Researcher: The target is phosphoribosylpyrophosphate synthetase from Flavobacteriaceae, possibly a single domain of it.

Target sequence: MDHNYAKSERKNIEKYQDKGYKSNYNVKDDSLLDVATKKKYKPEEVTVVKEYRYEGMSNPSDMSILYIIETADNNKGTALIGYGPSGDINAAEFFKAIPKENYKS

Starting nanobody: QVQLVETGGGLVQPGGSLRLSCTASGFTSYLLSHNWVRQAPGKGLEWLSGIDPGTGNTYYADSVKGRFTISRDNAKNTLYLQMNSLQPDDTAVYFCAKGFLAGKGFTSDPDRLNYWGQGTQVTVSS

Predicted starting complex, target first:
């Protein structure tokens, strides 16, 4: 079973959830969407605090990045974005559009 | 991207059984729970069951415990819900969904589910 690998990946999200990064975000229609509140944010409103890269469970080339995020309205949370063959091109373009000065790591 | 498609819904008599399937595509992650949720007419979302993909542990709402069984075929990236002893109040649209696992264990909160299928209708009626 993949218990130890899964536990290691989860430490990063647990750490930030304990610090109040509790929102879950998707990318939809060129915006970052808080899945619970339905609030939308433009790239200039998003700050990336940290990135963690993971390999896919079945196919390592199906990598993903966990983004630790703060938004201009003081909301905080995370987004998990797939890259590689199964990746989300629209989500990748959103994160590319975030101003360089908004990346803190 | 993650896409989810439910199949297997339909009309069934009280006491009957159905098996729902949810085929997933897109990237995979140990950070994403695999879940079934339903919405009965005029009601809110009700989380039913979930699987932790890392541990394989399964979880059930009290309302369906003993009657419903969740399972997963990792090779086919397919989630199943075997529903037995169906009654009229099980009539609902059934969704599969994936969302972030909470830091300490499994979350049953539908508001934390990021990816949703379109749903499949289950109707239990004589």
């Amino acid at each position: 079973m993949d218990h130890n690998y899964a536990k290691s990946e989860r430490k990063n999200i647990e750490k930030y959830q304990d610090k109040g990064y509790k929102s879950n975000y998707n990318v939809k229609d060129d915006s970052l969407l808080d899945v619970a509140t339905k609030k939308k944010y433009k790239p200039e409103e998003v700050t990336v605090v940290k990135e963690y890269r993971y390999e896919g469970m079945s196919n390592p080339s199906d990598m993903s990045i966990l983004y630790i995020i703060e938004t201009a309205d003081n909301n905080k949370g995370t987004a998990l974005i797939g890259y590689g063959p199964s990746g989300d091109i629209n989500a990748a373009e959103f994160f590319k559009a975030i101003p360089k000065e908004n990346y803190k790591s | 991207q993650v896409q989810l498609v439910e199949t297997g819904g339909g009309l069934v008599q009280p006491g009957g059984s159905l098996r729902l399937s949810c085929t997933a595509s897109g990237f995979t992650s140990y950070l994403l729970s695999h879940n079934w949720v339903r919405q009965a007419p005029g009601k809110g979302l009700e989380w039913l069951s979930g699987i932790d993909p890392g541990t394989g542990n399964t979880y059930y709402a009290d309302s369906v415990k003993g009657r419903f069984t969740i399972s997963r075929d990792n090779a086919k990236n397919t989630l199943y819900l075997q529903m037995n002893s169906l009654q009229p109040d099980d009539t609902a649209v059934y969704f599969c969904a994936k969302g972030f696992l909470a830091g300490k264990g499994f979350t049953s909160d539908p508001d934390r589910l990021n990816y949703w299928g379109q749903g499949t209708q289950v109707t239990v009626s004589s």

Modeller: Every structure and binding outcome here comes from computation, not experiment.

Researcher: Numbering sequentially along each chain, the first trial puts phenylalanine in place of the binder's Tyr30, in CDR1. What happens?

Modeller: Tyr30 hydrogen-bonds to target Asp2 and lies against Asp2, Tyr5, Ala6, Glu9 and Met57, while its backbone bonds to Arg10. The variant is predicted to bind far more weakly, with no reliable pose. Losing the hydroxyl may matter, at least in this background.

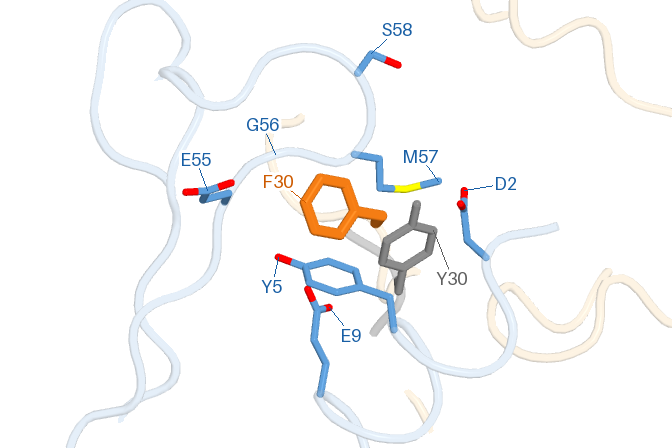
Phenylalanine (orange) in place of Tyr30 (gray), laid onto the earlier pose, with target Asp2, Tyr5, Glu9 and Met57 in blue. Each close-up shows one of several predicted models, with close polar atoms joined by dashes; a bond that most other predictions lack is treated as absent in the text.

Researcher: What about valine in place of Leu31 in CDR1, with proline in place of Asp52 in CDR2?

Modeller: Leu31 contacts target Glu9, Arg10, Tyr54, Leu66 and Leu80, and Asp52 forms a salt bridge with Arg10. Predicted binding is much weaker, and the binder cannot be placed with confidence. Either the shorter side chain or the lost charge could be responsible.

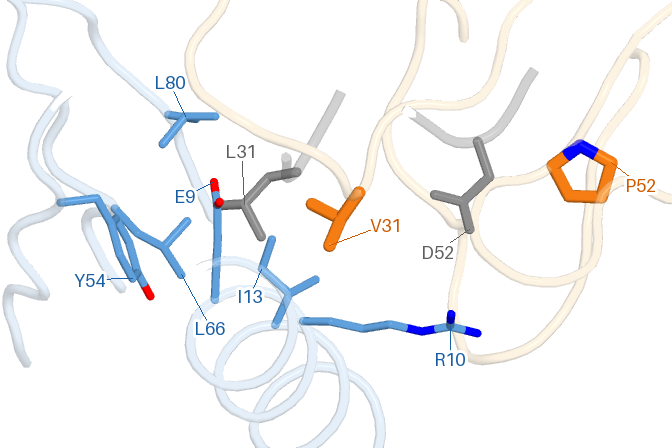
Valine in place of Leu31 and proline in place of Asp52, with target Arg10, Tyr54 and Leu80.

Researcher: Again from the start, what does phenylalanine in place of Tyr30 do alongside phenylalanine in place of Leu113, in CDR3?

Modeller: Tyr30 has its bond to target Asp2 and the surrounding packing, whereas Leu113 only grazes target Val35. This pair is predicted to bind more tightly and becomes the best design so far. Phe30 rests against target Ala6 and Tyr54, and Phe113 still only grazes Val35. Since Phe30 alone fares badly, the swap at 113 makes the difference, though its contacts do not show why.

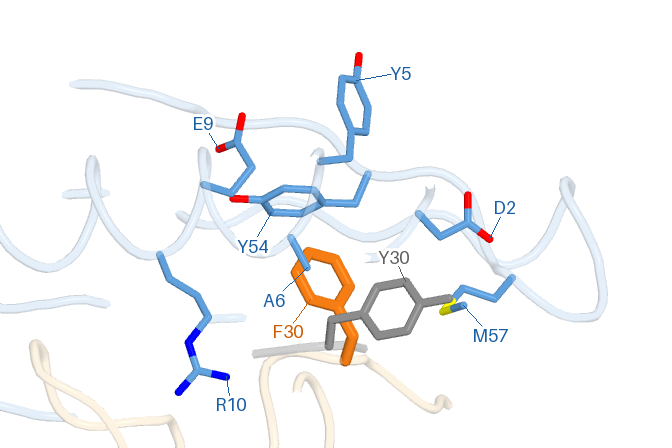
Phenylalanine in place of Tyr30, with target Asp2, Ala6, Tyr54 and Met57.

Researcher: And leucine in place of Phe100, in CDR3?

Modeller: Phe100 sits against target Ile13, Asn24, Leu66, Thr78 and Leu80. With leucine the design is predicted to bind more tightly, so the swap is kept. Leu100 retains Ile13, Asn24 and Leu80, and binder Lys104 gains a salt bridge to target Asp18. A smaller hydrophobic residue may let the loop settle differently.

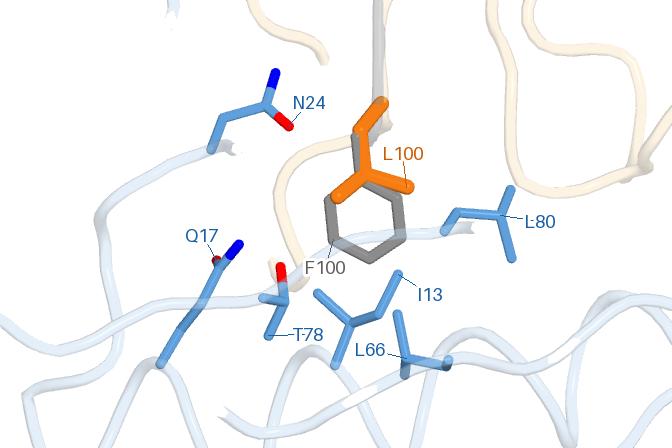
Leucine in place of Phe100, with target Ile13, Asn24, Leu66 and Leu80.

Researcher: How does threonine in place of Leu32, in CDR1, fare?

Modeller: Leu32 leans on target Leu80. The variant is predicted to bind more weakly than the best design so far. Thr32 hardly reaches Leu80, and is probably too short and polar to cover it.

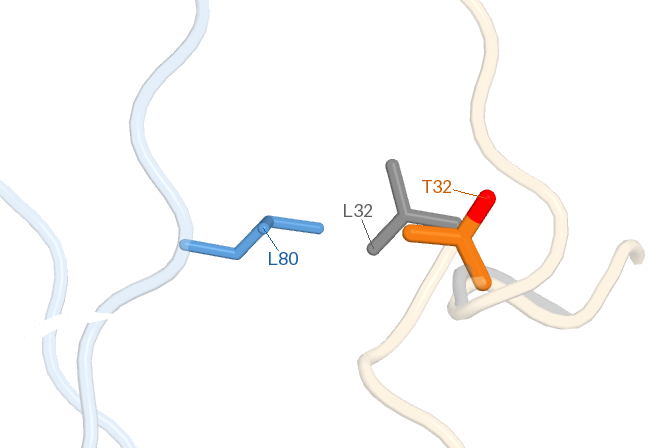
Threonine in place of Leu32, with target Leu80.

Researcher: Take threonine in place of Gly103 and leucine in place of Tyr115, both in CDR3.

Modeller: The backbone of Gly103 hydrogen-bonds to target Gln17, while Tyr115 brushes target Asn26 and Leu80. Together the swaps give far weaker predicted binding and no dependable pose. The loop may need glycine's flexibility, but the two effects cannot be separated.

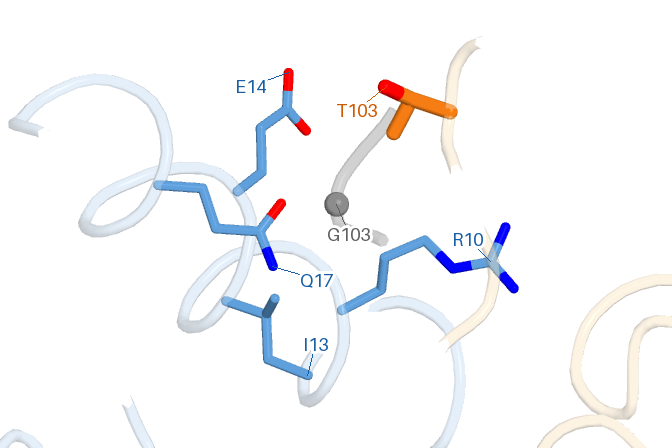
Threonine in place of Gly103, laid onto the earlier pose, with target Ile13, Glu14 and Gln17.

Researcher: What of glutamate in place of Leu101, in the same loop?

Modeller: Leu101 lightly touches target Arg10, Ile13 and Gln17. This design is predicted to bind far more weakly, and its placement is uncertain. Despite the nearby arginine, a carboxylate here may lose contact with water without gaining a salt bridge.

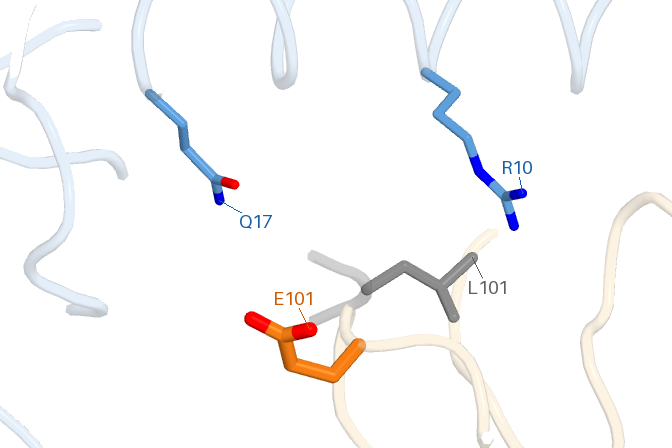
Glutamate in place of Leu101, laid onto the earlier pose, with target Arg10 and Gln17.

Researcher: And arginine in place of Leu32?

Modeller: That leucine covers target Leu80, and replacing it is predicted to weaken binding greatly. Arg32 still contacts Leu80 and hydrogen-bonds to its backbone, but the binder shifts, and its Phe30 leaves target Ala6 and Met57. As with threonine, the site seems to prefer a nonpolar residue of leucine's size.

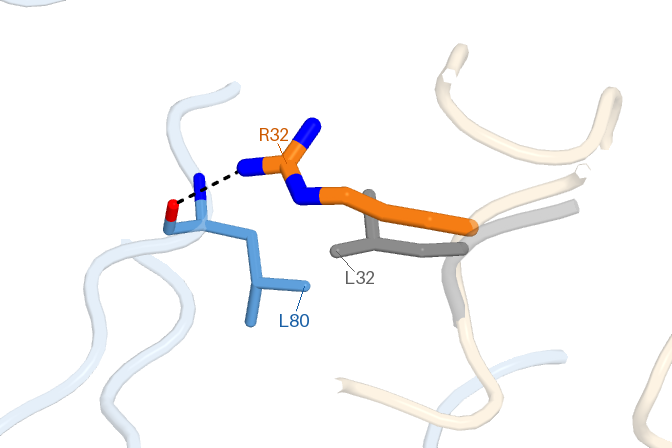
Arginine in place of Leu32, with target Leu80.

Researcher: What does tyrosine in place of Ala102 do in CDR3?

Modeller: Ala102 skims target Arg10, Ile13 and Gln17. Predicted binding is essentially unchanged, so alanine stays. Tyr102 lies against Gln17, a contact that apparently adds little.

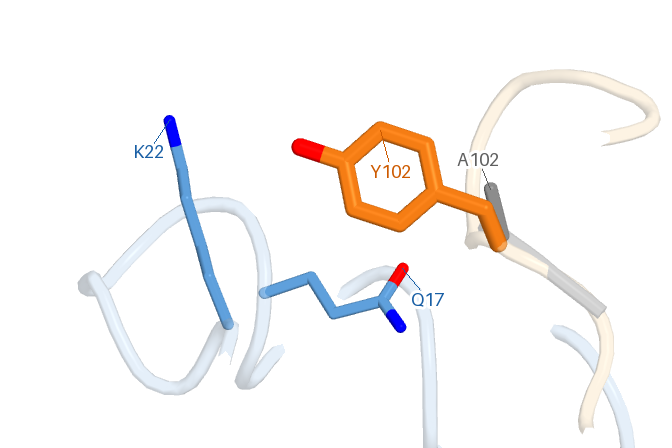
Tyrosine in place of Ala102, with target Gln17 and Lys22.

Researcher: How about valine in place of Gly54 in CDR2, with tyrosine in place of Asp111 in CDR3?

Modeller: Both have only marginal contacts, Gly54 with target His3 and Ala6, and Asp111 with target Val35 and Ala36. The variant is predicted to bind more tightly, and both swaps carry forward. Val54 nestles among target Met1, His3, Ala6 and Arg10, with a backbone hydrogen bond to His3, while Tyr111 stays peripheral. Added packing against the target's first helix is a plausible reason, though neither swap appears alone.

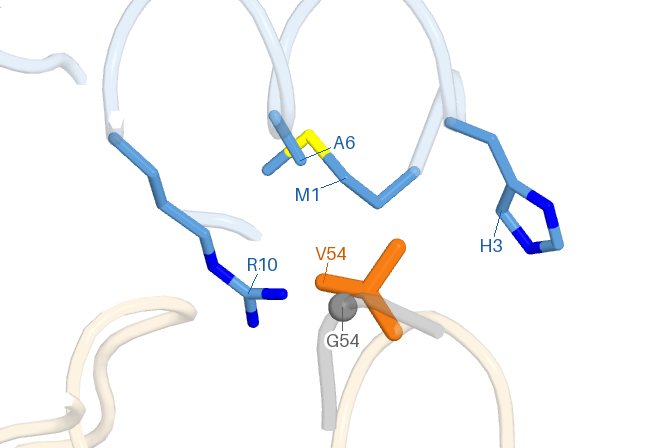
Valine in place of Gly54, with target Met1, His3, Ala6 and Arg10.

Researcher: Take leucine in place of Phe30, with threonine in place of Asp52.

Modeller: Phe30 now contacts target Met1, Ala6, Glu9, Arg10 and Tyr54, and Asp52 still pairs with Arg10. This combination is predicted to bind much more weakly, without a trustworthy pose. Losing the ring, the salt bridge or both could account for it.

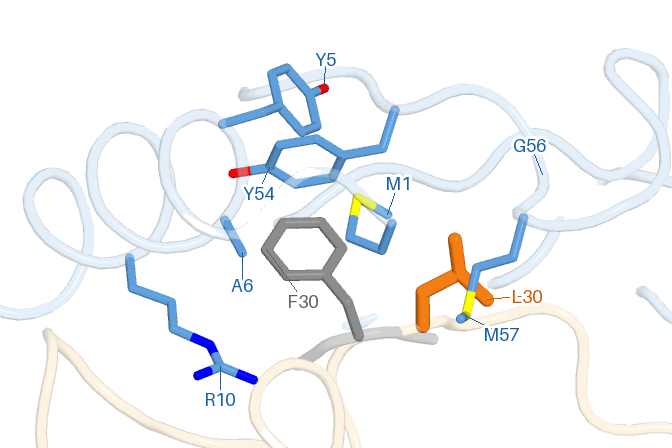
Leucine in place of Phe30, laid onto the earlier pose, with target Met1, Ala6, Arg10 and Tyr54.

Researcher: Within CDR1, what about leucine in place of Gly26 and glutamine in place of Leu31?

Modeller: Gly26 just reaches target Ser86, and Leu31 sits among target Ile13, Tyr54 and Leu80. Predicted binding falls sharply, and no convincing pose emerges. An amide probably suits that hydrophobic patch poorly, though replacing the glycine may also hurt.

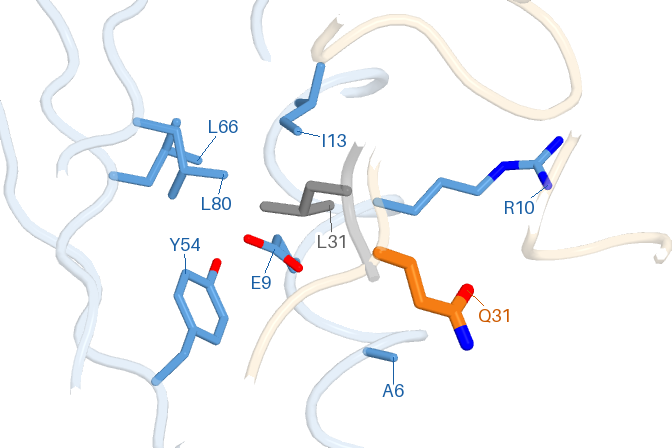
Glutamine in place of Leu31, with target Ile13, Tyr54, Leu66 and Leu80.

Researcher: And valine in place of Phe30, by itself?

Modeller: The ring spans from the target's first helix to its Tyr54. With valine the design is predicted to bind far more weakly. Val30 keeps only Ala6, and binder Val54 loses its packing with target Met1 and His3. Valine is likely too short to fill the space.

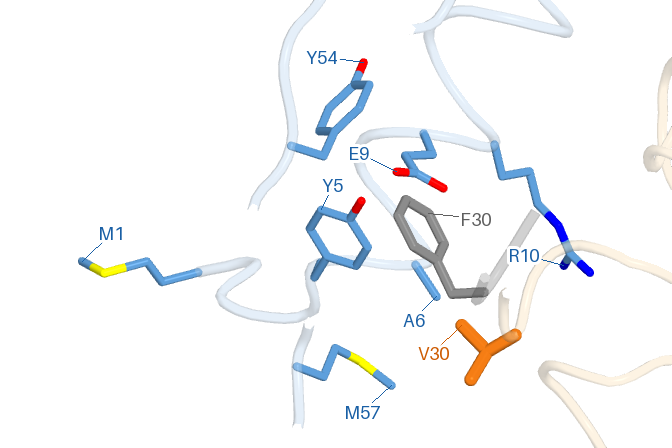
Valine in place of Phe30, with target Met1, Ala6, Arg10 and Tyr54.

Researcher: What follows from leucine in place of Pro53 in CDR2, with aspartate in place of Leu101?

Modeller: Both old residues brush target Arg10, and Leu101 also skims Ile13 and Gln17. The pair is predicted to bind much more weakly. Leu53 grazes target Met1 and His3, Asp101 finds no lasting partner, and binder Phe30 loses Arg10. This echoes glutamate at 101, although removing proline could also unsettle CDR2.

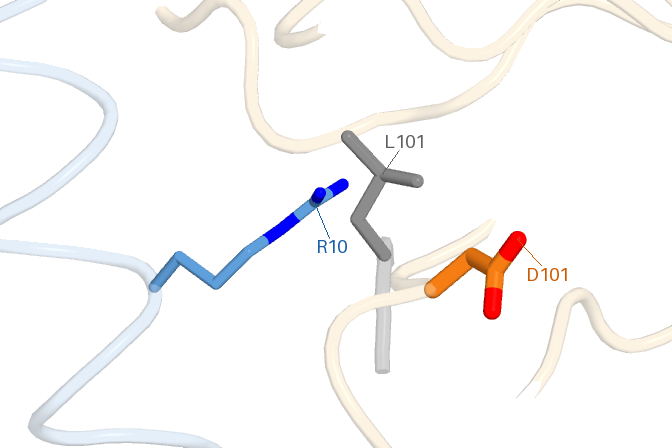
Aspartate in place of Leu101, with target Arg10.

Researcher: How does asparagine in place of Gly26 fare?

Modeller: Gly26 has only its faint contact with target Ser86. The swap is predicted to weaken binding greatly. The new side chain rests on Ser86, and binder Thr55 loses target His3, which hardly explains so large a drop. The loop may need a backbone shape that glycine adopts most easily.

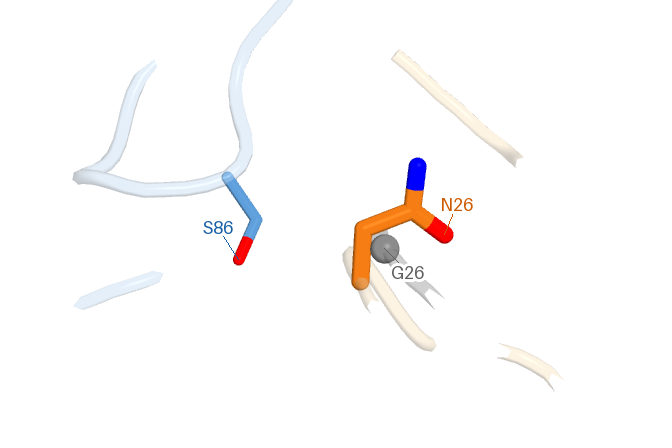
Asparagine in place of Gly26, with target Ser86.

Researcher: And valine in place of Phe27, with tyrosine in place of Phe30, both in CDR1?

Modeller: Phe27 covers target Ser64, Leu80 and Gly82, while Phe30 lies between the target's first helix and Tyr54. This variant is predicted to bind far more weakly. Val27 contacts target Gly82, Ser86 and Gly87, with a backbone bond to Ser86, and Tyr30 hydrogen-bonds to target Glu9 and the Glu55 backbone. These bonds may not repay the lost packing, but neither swap is isolated here.

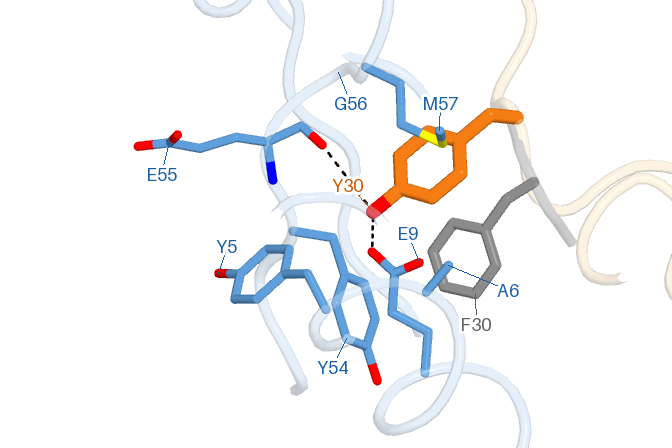
Tyrosine in place of Phe30, with target Ala6, Glu9, Glu55 and Met57.

Researcher: Which design ranks highest overall?

Modeller: It carries phenylalanine in place of both Tyr30 and Leu113, valine in place of Gly54, leucine in place of Phe100 and tyrosine in place of Asp111. It is predicted to bind far more tightly than the start, with a confidently modelled interface.

Its sequence: QVQLVETGGGLVQPGGSLRLSCTASGFTSFLLSHNWVRQAPGKGLEWLSGIDPVTGNTYYADSVKGRFTISRDNAKNTLYLQMNSLQPDDTAVYFCAKGLLAGKGFTSDPYRFNYWGQGTQVTVSS

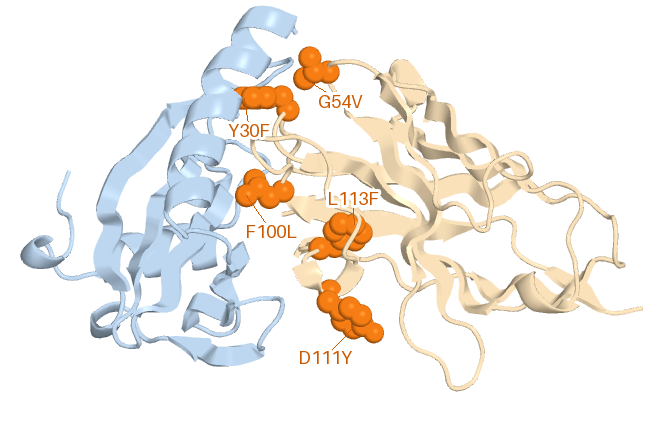
The final complex, with the target pale blue, the binder pale orange and side chains that differ from the start as orange spheres.

Researcher: So what does this target want from a binder?

Modeller: The predictions favor hydrophobic cover around target Leu80, supplied by binder Phe27, Leu31, Leu32 and Leu100. Against the target's first helix they favor an aromatic ring at binder position 30, with Val54 alongside and Asp52 pairing with target Arg10. Phe30 is favored only in designs with Phe113, and Val54 is assessed only with Tyr111. In CDR3, Gly103, Arg112 and Asn114 provide hydrogen bonds to target Gln17, Lys22, Asn24 and Asn26.

On the binder, the predictions disfavor smaller side chains at 30, polar or charged ones at 32, acids at 101 and replacing Gly26. Paired swaps suggest, less firmly, keeping Phe27, Leu31, Asp52 and Gly103. An extra hydrogen bond appears to be a poor trade when it disturbs the hydrophobic packing.